The target was a DUF4277 domain-containing protein from cyanobacteria (Cyanophyceae), possibly just one domain of it. Its site combined loops with helical surface and was rich in charged side chains. The binder was an antibody Fv, numbered here sequentially along each chain.

Target: MAHLPQQIISERIDDVVLLLEVMKKMGLPEILNQYLPRHWKQEGLDWGWVACIWLSYIISQGDHRKVRVREWVEQRHYTIEQVCGIKIRETDFTDDRLGILLKRLSKPETWK

Starting design: VH: EVQLVESGGGLVQPGGSLRLSCAASGFTFSSYPMSWVRQAPGKGLEWVSVIFVKGKTYYADSVKGRFTISRHNSKNTLYLQMNSLRAEDTAVYYCARNGFFFKVWGQGTTVTVSS VL: DIVMTQSPSFLSASVGDRVTITCRASQGFIDEVAWYQQKPGKAPKLLIYADDILHSGVPSRFSGSGSGTEFTLTISSLQPEDFATYYCQQNDEKPTFTFGQGTKLEIK

This is the structural model for those sequences.
């Protein structure tokens, strides 16, 4: 006898599936990871996926000032995980995490 | 409101043991790595130990083998078991929520190791 | 191991002054530096992370800068409540979390 919780999760998809599938097919997360390696202190999503999902938000919403990236990801949590084959933690898209990503992308040392 | 509250500090003789606790509230405790950071009287800050979400632990060399960090996620509580205490372990011990930096700190609990 | 060395260790300044505290790493990496303020008897408080990003609720008179091996914290117009000890912190692989030795700021 299986004891499965019956839970129906409905998510707004928008264009997220198409955007993420294109980026995945391009190998963009893996390329970015070569330049943005994880430290041993860092748990959670690889920087390449954080960047790609954030870029998908920007493309999808057009105006990132109105909706926080974290909230947008939460509303599409299951869809993003399934499309990308990843696990998203509650803390992967905090303002702190996104701020650090932007800083690292801006440093000349990151690119060689 | 995000809060960390330490307890369990006190006076202990060299070679003794003490267990510190840190009660967390106002956030999803199980989602964050947690650290202990200490500060000897008149000295700077020294990181002591971290426990990660998946349970992996790390220690500063000065405490390795003597201190054990642990957590109980359903109780929202972080622990530091301190054994074989030395005079140089005398400090205020802070509980801190980990990330790349320490955004949330407790008030600290004082441990004094003295004969 | 990366050693973080702050200068000066002690600084005396007047209200309204511009003050600068420097933190030098023994080697430079892509890693981030954070700055903390600690008042006597209180826990440290985060001011700046990722070299130059102000933490929420921190007054705009605080700013961070630097790269490579040298990082600075600047207070553009010192206020009476800024009397404290300031620490820099690097977030590197070895050692895991290294703090500078601190800079005590006193107001004349």
């Amino acid at each position: 006898m299986a004891h499965l919780p019956q839970q129906i999760i409905s998510e707004r998809i928008d264009d997220v599936v198409l955007l993420l599938e294109v980026m995945k097919k391009m190998g963009l997360p893996e390329i970015l990871n070569q330049y943005l390696p994880r430290h041993w202190k860092q748990e959670g999503l690889d920087w390449g996926w954080v960047a790609c999902i954030w870029l998908s938000y920007i493309i999808s919403q057009g105006d990132h000032r109105k909706v926080r990236v974290r909230e947008w990801v939460e509303q599409r949590h299951y869809t993003i995980e399934q499309v990308c084959g990843i696990k998203i933690r509650e803390t992967d898209f905090t303002d702190d995490r996104l701020g650090i990503l932007l800083k690292r992308l801006s440093k000349p040392e990151t690119w060689k | 409101e995000v809060q960390l509250v330490e307890s369990g500090g006190g006076l202990v003789q060299p070679g003794g043991s003490l267990r510190l606790s840190c009660a967390a509230s106002g956030f999803t405790f199980s989602s964050y790595p947690m650290s202990w950071v200490r500060q000897a009287p008149g000295k700077g800050l020294e990181w002591v130990s971290v426990i990660f979400v998946k349970g992996k632990t790390y220690y500063a060399d000065s405490v390795k083998g003597r201190f054990t960090i642990s957590r109980h996620n359903s109780k929202n509580t972080l622990y530091l078991q301190m054994n074989s205490l030395r005079a140089e372990d005398t400090a205020v011990y802070y509980c801190a929520r980990n990330g790349f930096f320490f955004k949330v700190w407790g008030q600290g609990t004082t441990v004094t190791v003295s004969s | 191991d990366i050693v973080m060395t702050q200068s000066p260790s002690f600084l005396s300044a007047s209200v309204g002054d511009r003050v600068t505290i420097t933190c030098r790493a023994s080697q430079g990496f892509i890693d981030e530096v954070a700055w903390y303020q600690q008042k006597p008897g209180k826990a440290p408080k985060l001011l700046i992370y990722a070299d130059d990003i102000l933490h929420s609720g921190v007054p705009s008179r605080f700013s961070g800068s630097g790269s490579g091996t040298e990082f600075t914290l600047t207070i553009s117009s010192l206020q009476p409540e800024d009397f404290a000890t300031y620490y820099c912190q690097q977030n590197d692989e070895k050692p895991t979390f290294t703090f500078g030795q601190g800079t005590k700021l006193e107001i004349k």

All structures and binding changes below were computed, and none was checked by experiment. Each round was compared with the baseline, the best design up to that point.

## Round 1: light E32P

Consider E32P in light CDR1, where Glu32 formed a salt bridge with target Arg104. Relative to the baseline, predicted affinity was essentially unchanged. Pro32 lay against target Ile100 instead, while light Ile53 lost touch with target Gly99. The new nonpolar contact may have offset the losses. Glu32 stayed.

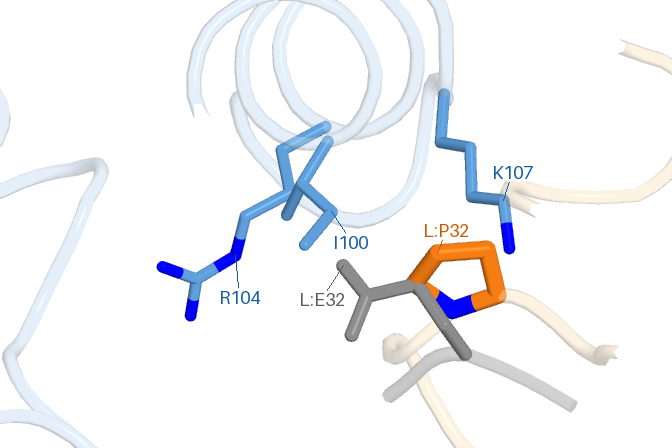
Light E32P near target Ile100, Arg104 and Lys107, with the old side chain gray, the new one orange and target residues blue. Only one of the repeated predictions is pictured each time, with dashes for its possible hydrogen bonds; only those that persist from model to model count as bonds in the text.

## Round 2: heavy V53T

Val53 in heavy CDR2 rested against target Glu43 and hydrogen-bonded to it through the backbone. With V53T, predicted affinity rose, and this became the baseline.

Thr53 kept both contacts and added another hydrogen bond to Glu43. Threonine is shaped much like valine but carries a hydroxyl, which probably suited the neighboring carboxylate. Elsewhere, light Asp92 gained a backbone hydrogen bond to target His39, while heavy Lys54 and light Asn91 lost bonds to target Glu43 and Lys41, respectively.

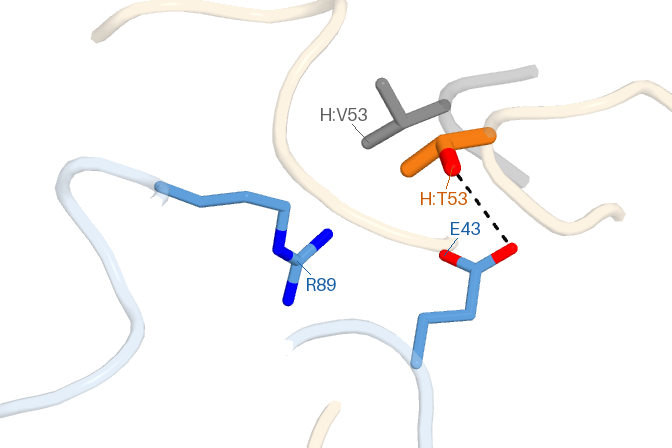
Heavy V53T with target Glu43 and Arg89.

## Round 3: light D92E

Asp92 in light CDR3 made backbone hydrogen bonds with target His39, Trp40 and Lys41. If given D92E, the binder was expected to bind about equally well. Only the Trp40 bond remained, so the others may have contributed little. The replacement was not kept.

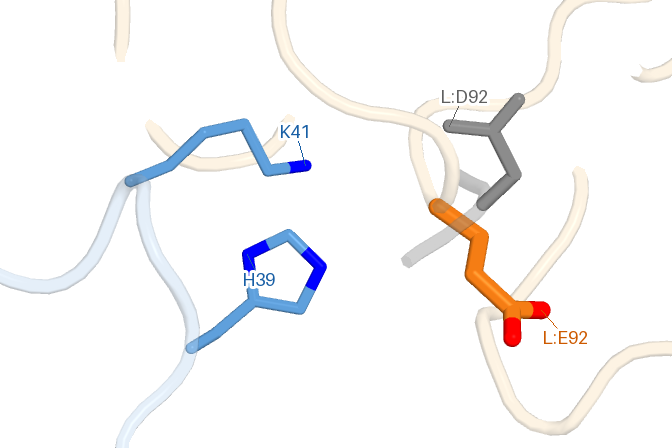
Light D92E with target His39 and Lys41.

## Round 4: heavy G99D

Gly99 in heavy CDR3 had no consistent contact with the target. The computed outcome for G99D was a gain over the baseline, and it was carried forward.

Asp99 formed a salt bridge with target Arg97, and neighboring heavy Phe100 now leaned on that arginine too. Light Asn91 regained its hydrogen bond to target Lys41, although two other light-chain contacts disappeared. Placing a carboxylate within reach of the arginine likely drove the gain, despite the nearby negative charge of target Asp96.

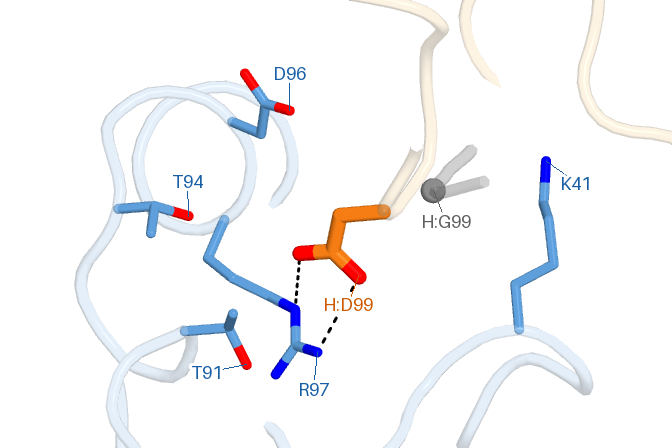
Heavy G99D with target Lys41, Thr91, Thr94, Asp96 and Arg97.

## Round 5: heavy P33Q

P33Q replaced a heavy CDR1 proline that only grazed target Glu43. Benchmarked against the baseline, the variant ranked higher for predicted binding and took its place.

Gln33 hydrogen-bonded to target Glu43 and the backbone of target Lys41. Next door, heavy Tyr32 gained packing and a hydrogen bond with target Glu90. Glutamine's reach and amide group probably satisfied polar partners that proline could not.

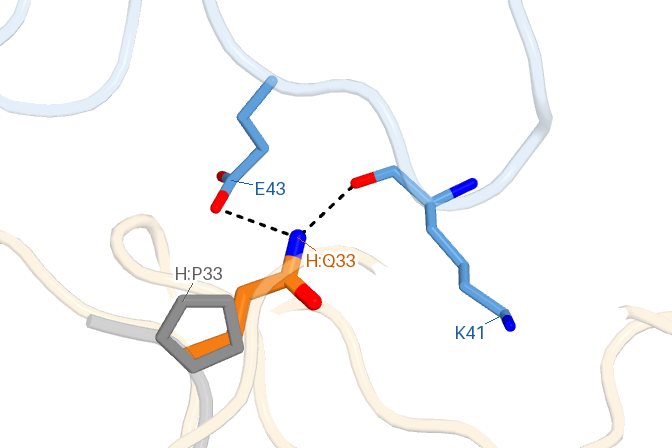
Heavy P33Q with target Lys41 and Glu43.

## Round 6: heavy Y32A

Y32A shortened the heavy CDR1 tyrosine that lay against target Glu90 and Thr91 and hydrogen-bonded to Glu90. The predicted effect on affinity was detrimental, so Tyr32 stayed.

Ala32 made no lasting contact, and light Tyr49 came away from target Asp95. A methyl group presumably could not stand in for the ring and its hydroxyl.

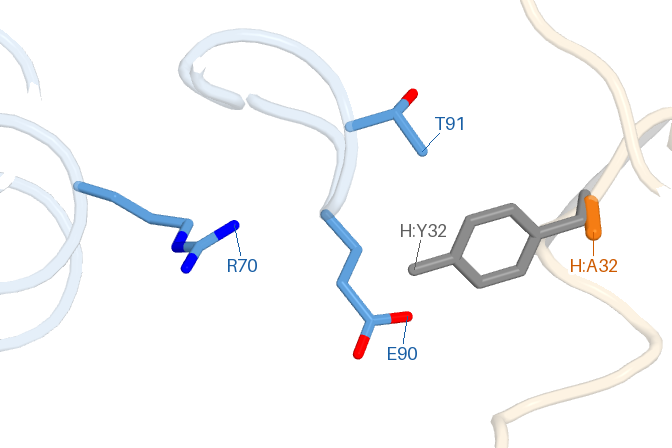
Heavy Y32A with target Arg70, Glu90 and Thr91.

## Round 7: light N91R

Consider N91R in light CDR3, where Asn91 touched target His39 and Lys41 and hydrogen-bonded to the latter. Predicted affinity was lowered, and the baseline stood.

Arg91 lost those contacts and brought its positive charge close to target Arg104, while heavy Phe100 lost contact with target His39. Repulsion and extra bulk were plausible causes in such a basic patch.

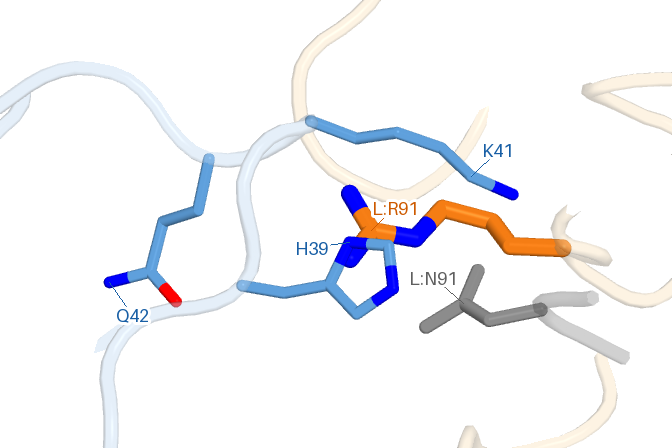
Light N91R with target His39, Lys41 and Gln42.

## Round 8: light A50Q

Ala50 in light CDR2 sat against target Ile100. With A50Q, predicted affinity fell sharply, and the replacement was dropped.

Gln50 touched both Ile100 and target Lys103. In the heavy chain, Tyr32 lost its hold on target Glu90 and Thr28 bonded there instead. Those distant changes suggested that the larger side chain had crowded the helix and shifted the binder.

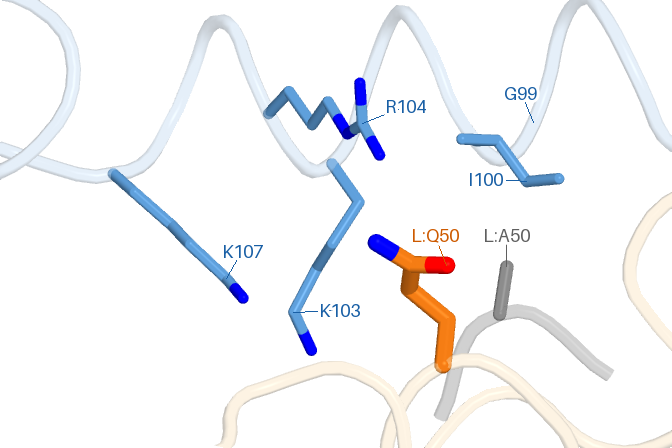
Light A50Q with target Gly99, Ile100, Lys103, Arg104 and Lys107.

## Round 9: heavy F52R

Phe52 in heavy CDR2 lay across target Trp40, Lys41 and Glu43. If given F52R, the binder was predicted to bind worse, so Phe52 stayed.

Arg52 formed a salt bridge with Glu43 and hydrogen bonds to the target backbone at Trp40 and Gln42. However, the packing on Trp40 and Lys41 vanished, as did hydrogen bonds from heavy Gln33 to Glu43 and heavy Ser31 to target Glu90. The new polar contacts apparently could not repay those losses.

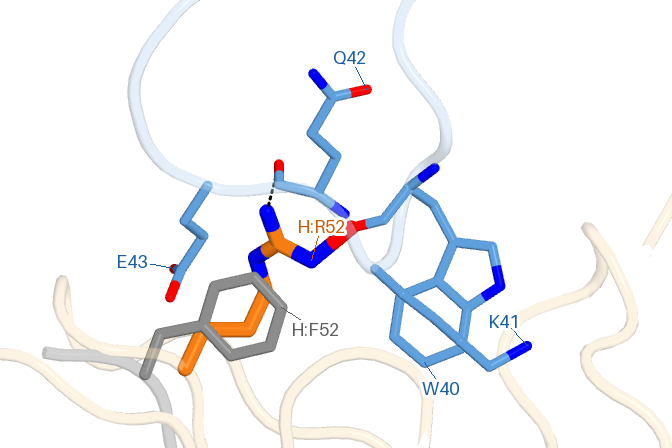
Heavy F52R with target Trp40, Lys41, Gln42 and Glu43.

## Round 10: heavy F100V

Phe100 in heavy CDR3 nestled among target His39, Gln42, Trp47, Arg97 and Ile100. The computed outcome for F100V was a large loss, leaving the baseline unchanged.

Val100 reached only Gln42 and Ile100. Light CDR3 gained backbone hydrogen bonds to target Trp40 and Lys41, but these seemingly could not compensate for an underfilled pocket.

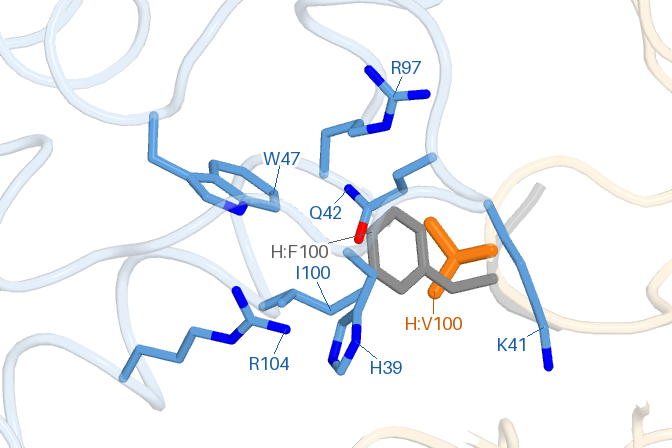
Heavy F100V with target His39, Gln42, Trp47, Arg97 and Ile100.

## Round 11: light T96P

T96P replaced a light CDR3 threonine that only brushed target Trp40 and Lys41. The variant ranked below the baseline for predicted binding and was set aside.

Pro96 settled against Trp40, but light Pro95 lost its own contact there, and heavy Tyr32 and light Tyr49 each lost some packing. A second consecutive proline may have constrained the loop unfavorably.

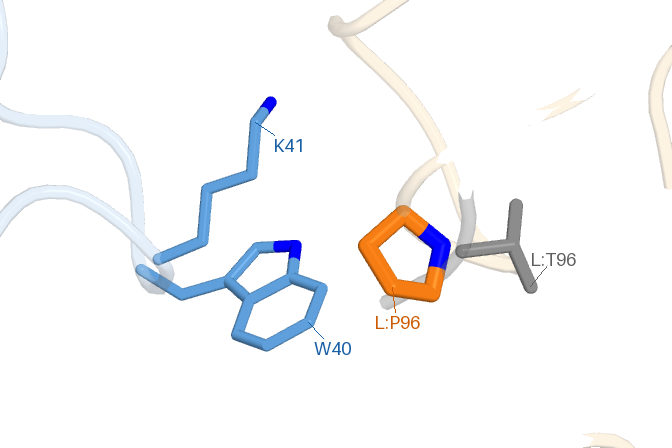
Light T96P with target Trp40 and Lys41.

## Round 12: light D51A

D51A removed a light CDR2 carboxylate that had only marginal contact with target Lys103. The predicted effect on affinity was detrimental, and Asp51 stayed.

Ala51 had no persistent target contact, and the contacts alone did not explain the drop. Longer-range attraction may have mattered, since Asp51 had paired with target Lys107 in the starting design.

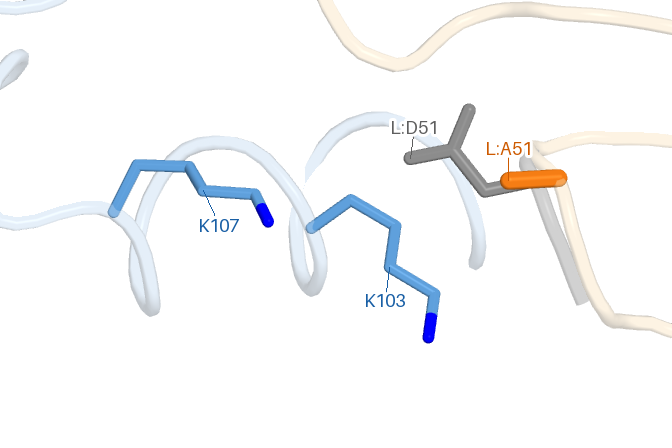
Light D51A with target Lys103 and Lys107.

## Round 13: heavy K54E

Consider K54E in heavy CDR2, where Lys54 sat near the like charge of target Arg89. Predicted affinity was neither clearly raised nor lowered, so Lys54 stayed. Glu54 ended up near target Glu43, probably trading one repulsion for another.

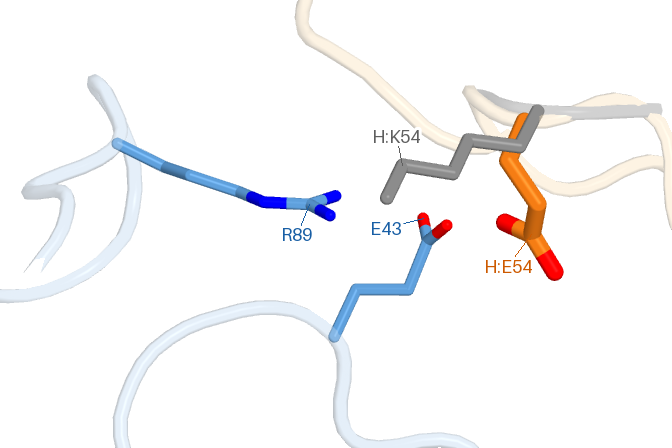
Heavy K54E with target Glu43 and Arg89.

## Round 14: heavy F100H

F100H put a smaller, polar ring in place of the phenylalanine among target His39, Gln42, Trp47, Arg97 and Ile100. Predicted affinity fell steeply, and the replacement was discarded.

His100 kept most of those neighbors, exchanged His39 for target Lys41, and hydrogen-bonded to Arg97. Light Asp31 also gained a salt bridge with Lys41. These contacts did not account for the loss, but burying a polar ring where a hydrophobic one had fitted may have been costly.

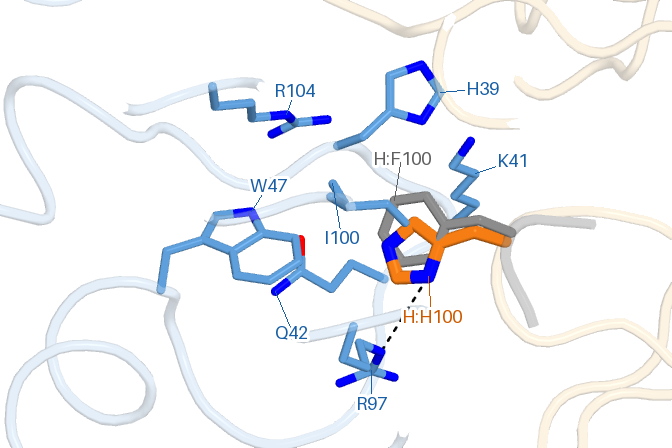
Heavy F100H with target His39, Lys41, Gln42, Trp47, Arg97 and Ile100.

## Round 15: heavy F100L

F100L put a branched aliphatic side chain in place of the same ring, which had spanned the pocket around target Trp47 and Ile100. The binder was expected to bind worse, so Phe100 stayed.

Leu100 only skimmed its surroundings and lost target Trp47 and Arg97. Its predicted penalty was smaller than that of valine or histidine, consistent with a pocket that favored size and hydrophobicity together.

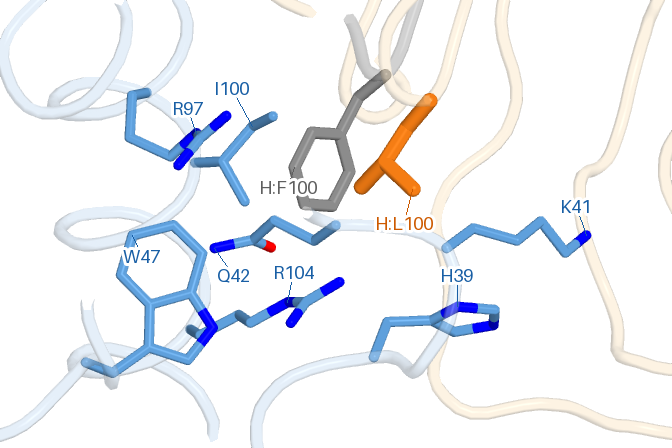
Heavy F100L with target His39, Gln42, Trp47, Arg97, Ile100 and Arg104.

## The resulting design

The best design carried heavy V53T, G99D and P33Q, with the light chain unchanged. Its predicted binding was far better than the start's, and its interface was modelled with confidence.

Final design: VH: EVQLVESGGGLVQPGGSLRLSCAASGFTFSSYQMSWVRQAPGKGLEWVSVIFTKGKTYYADSVKGRFTISRHNSKNTLYLQMNSLRAEDTAVYYCARNDFFFKVWGQGTTVTVSS VL: DIVMTQSPSFLSASVGDRVTITCRASQGFIDEVAWYQQKPGKAPKLLIYADDILHSGVPSRFSGSGSGTEFTLTISSLQPEDFATYYCQQNDEKPTFTFGQGTKLEIK

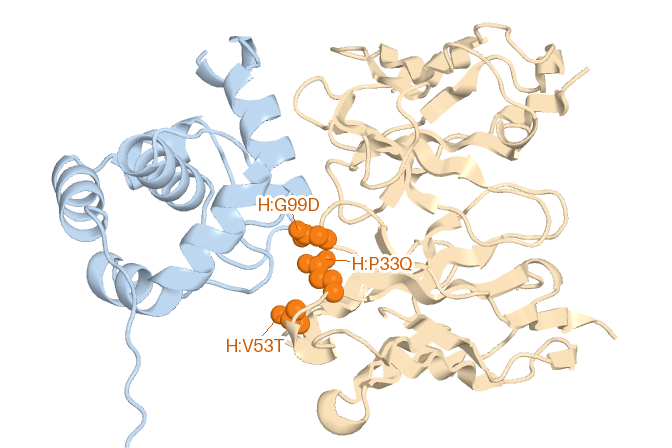
The whole final complex, with the target pale blue, the binder pale orange and side chains that differ from the start as orange spheres.

## What this target wanted

The predictions favored aromatic packing supported by well-placed polar groups. The preferred aromatics were heavy Phe100 in the pocket by target Trp47 and Ile100, heavy Phe52 against target Trp40 and Lys41, and heavy Tyr32 against target Glu90 and Thr91. Around them, neutral hydrogen bonders at heavy 33 and 53 suited target Glu43, and an aspartate at heavy 99 suited target Arg97.

On the light chain, the predictions favored a small residue at 50, an acid at 51 and a compact, neutral amide at 91. Light 32, light 92 and heavy 54 each tolerated the one alternative tried. The changes to avoid were bulk at light 50, arginine at light 91, proline at light 96, and giving up those aromatic rings, even in exchange for extra hydrogen bonds or a salt bridge.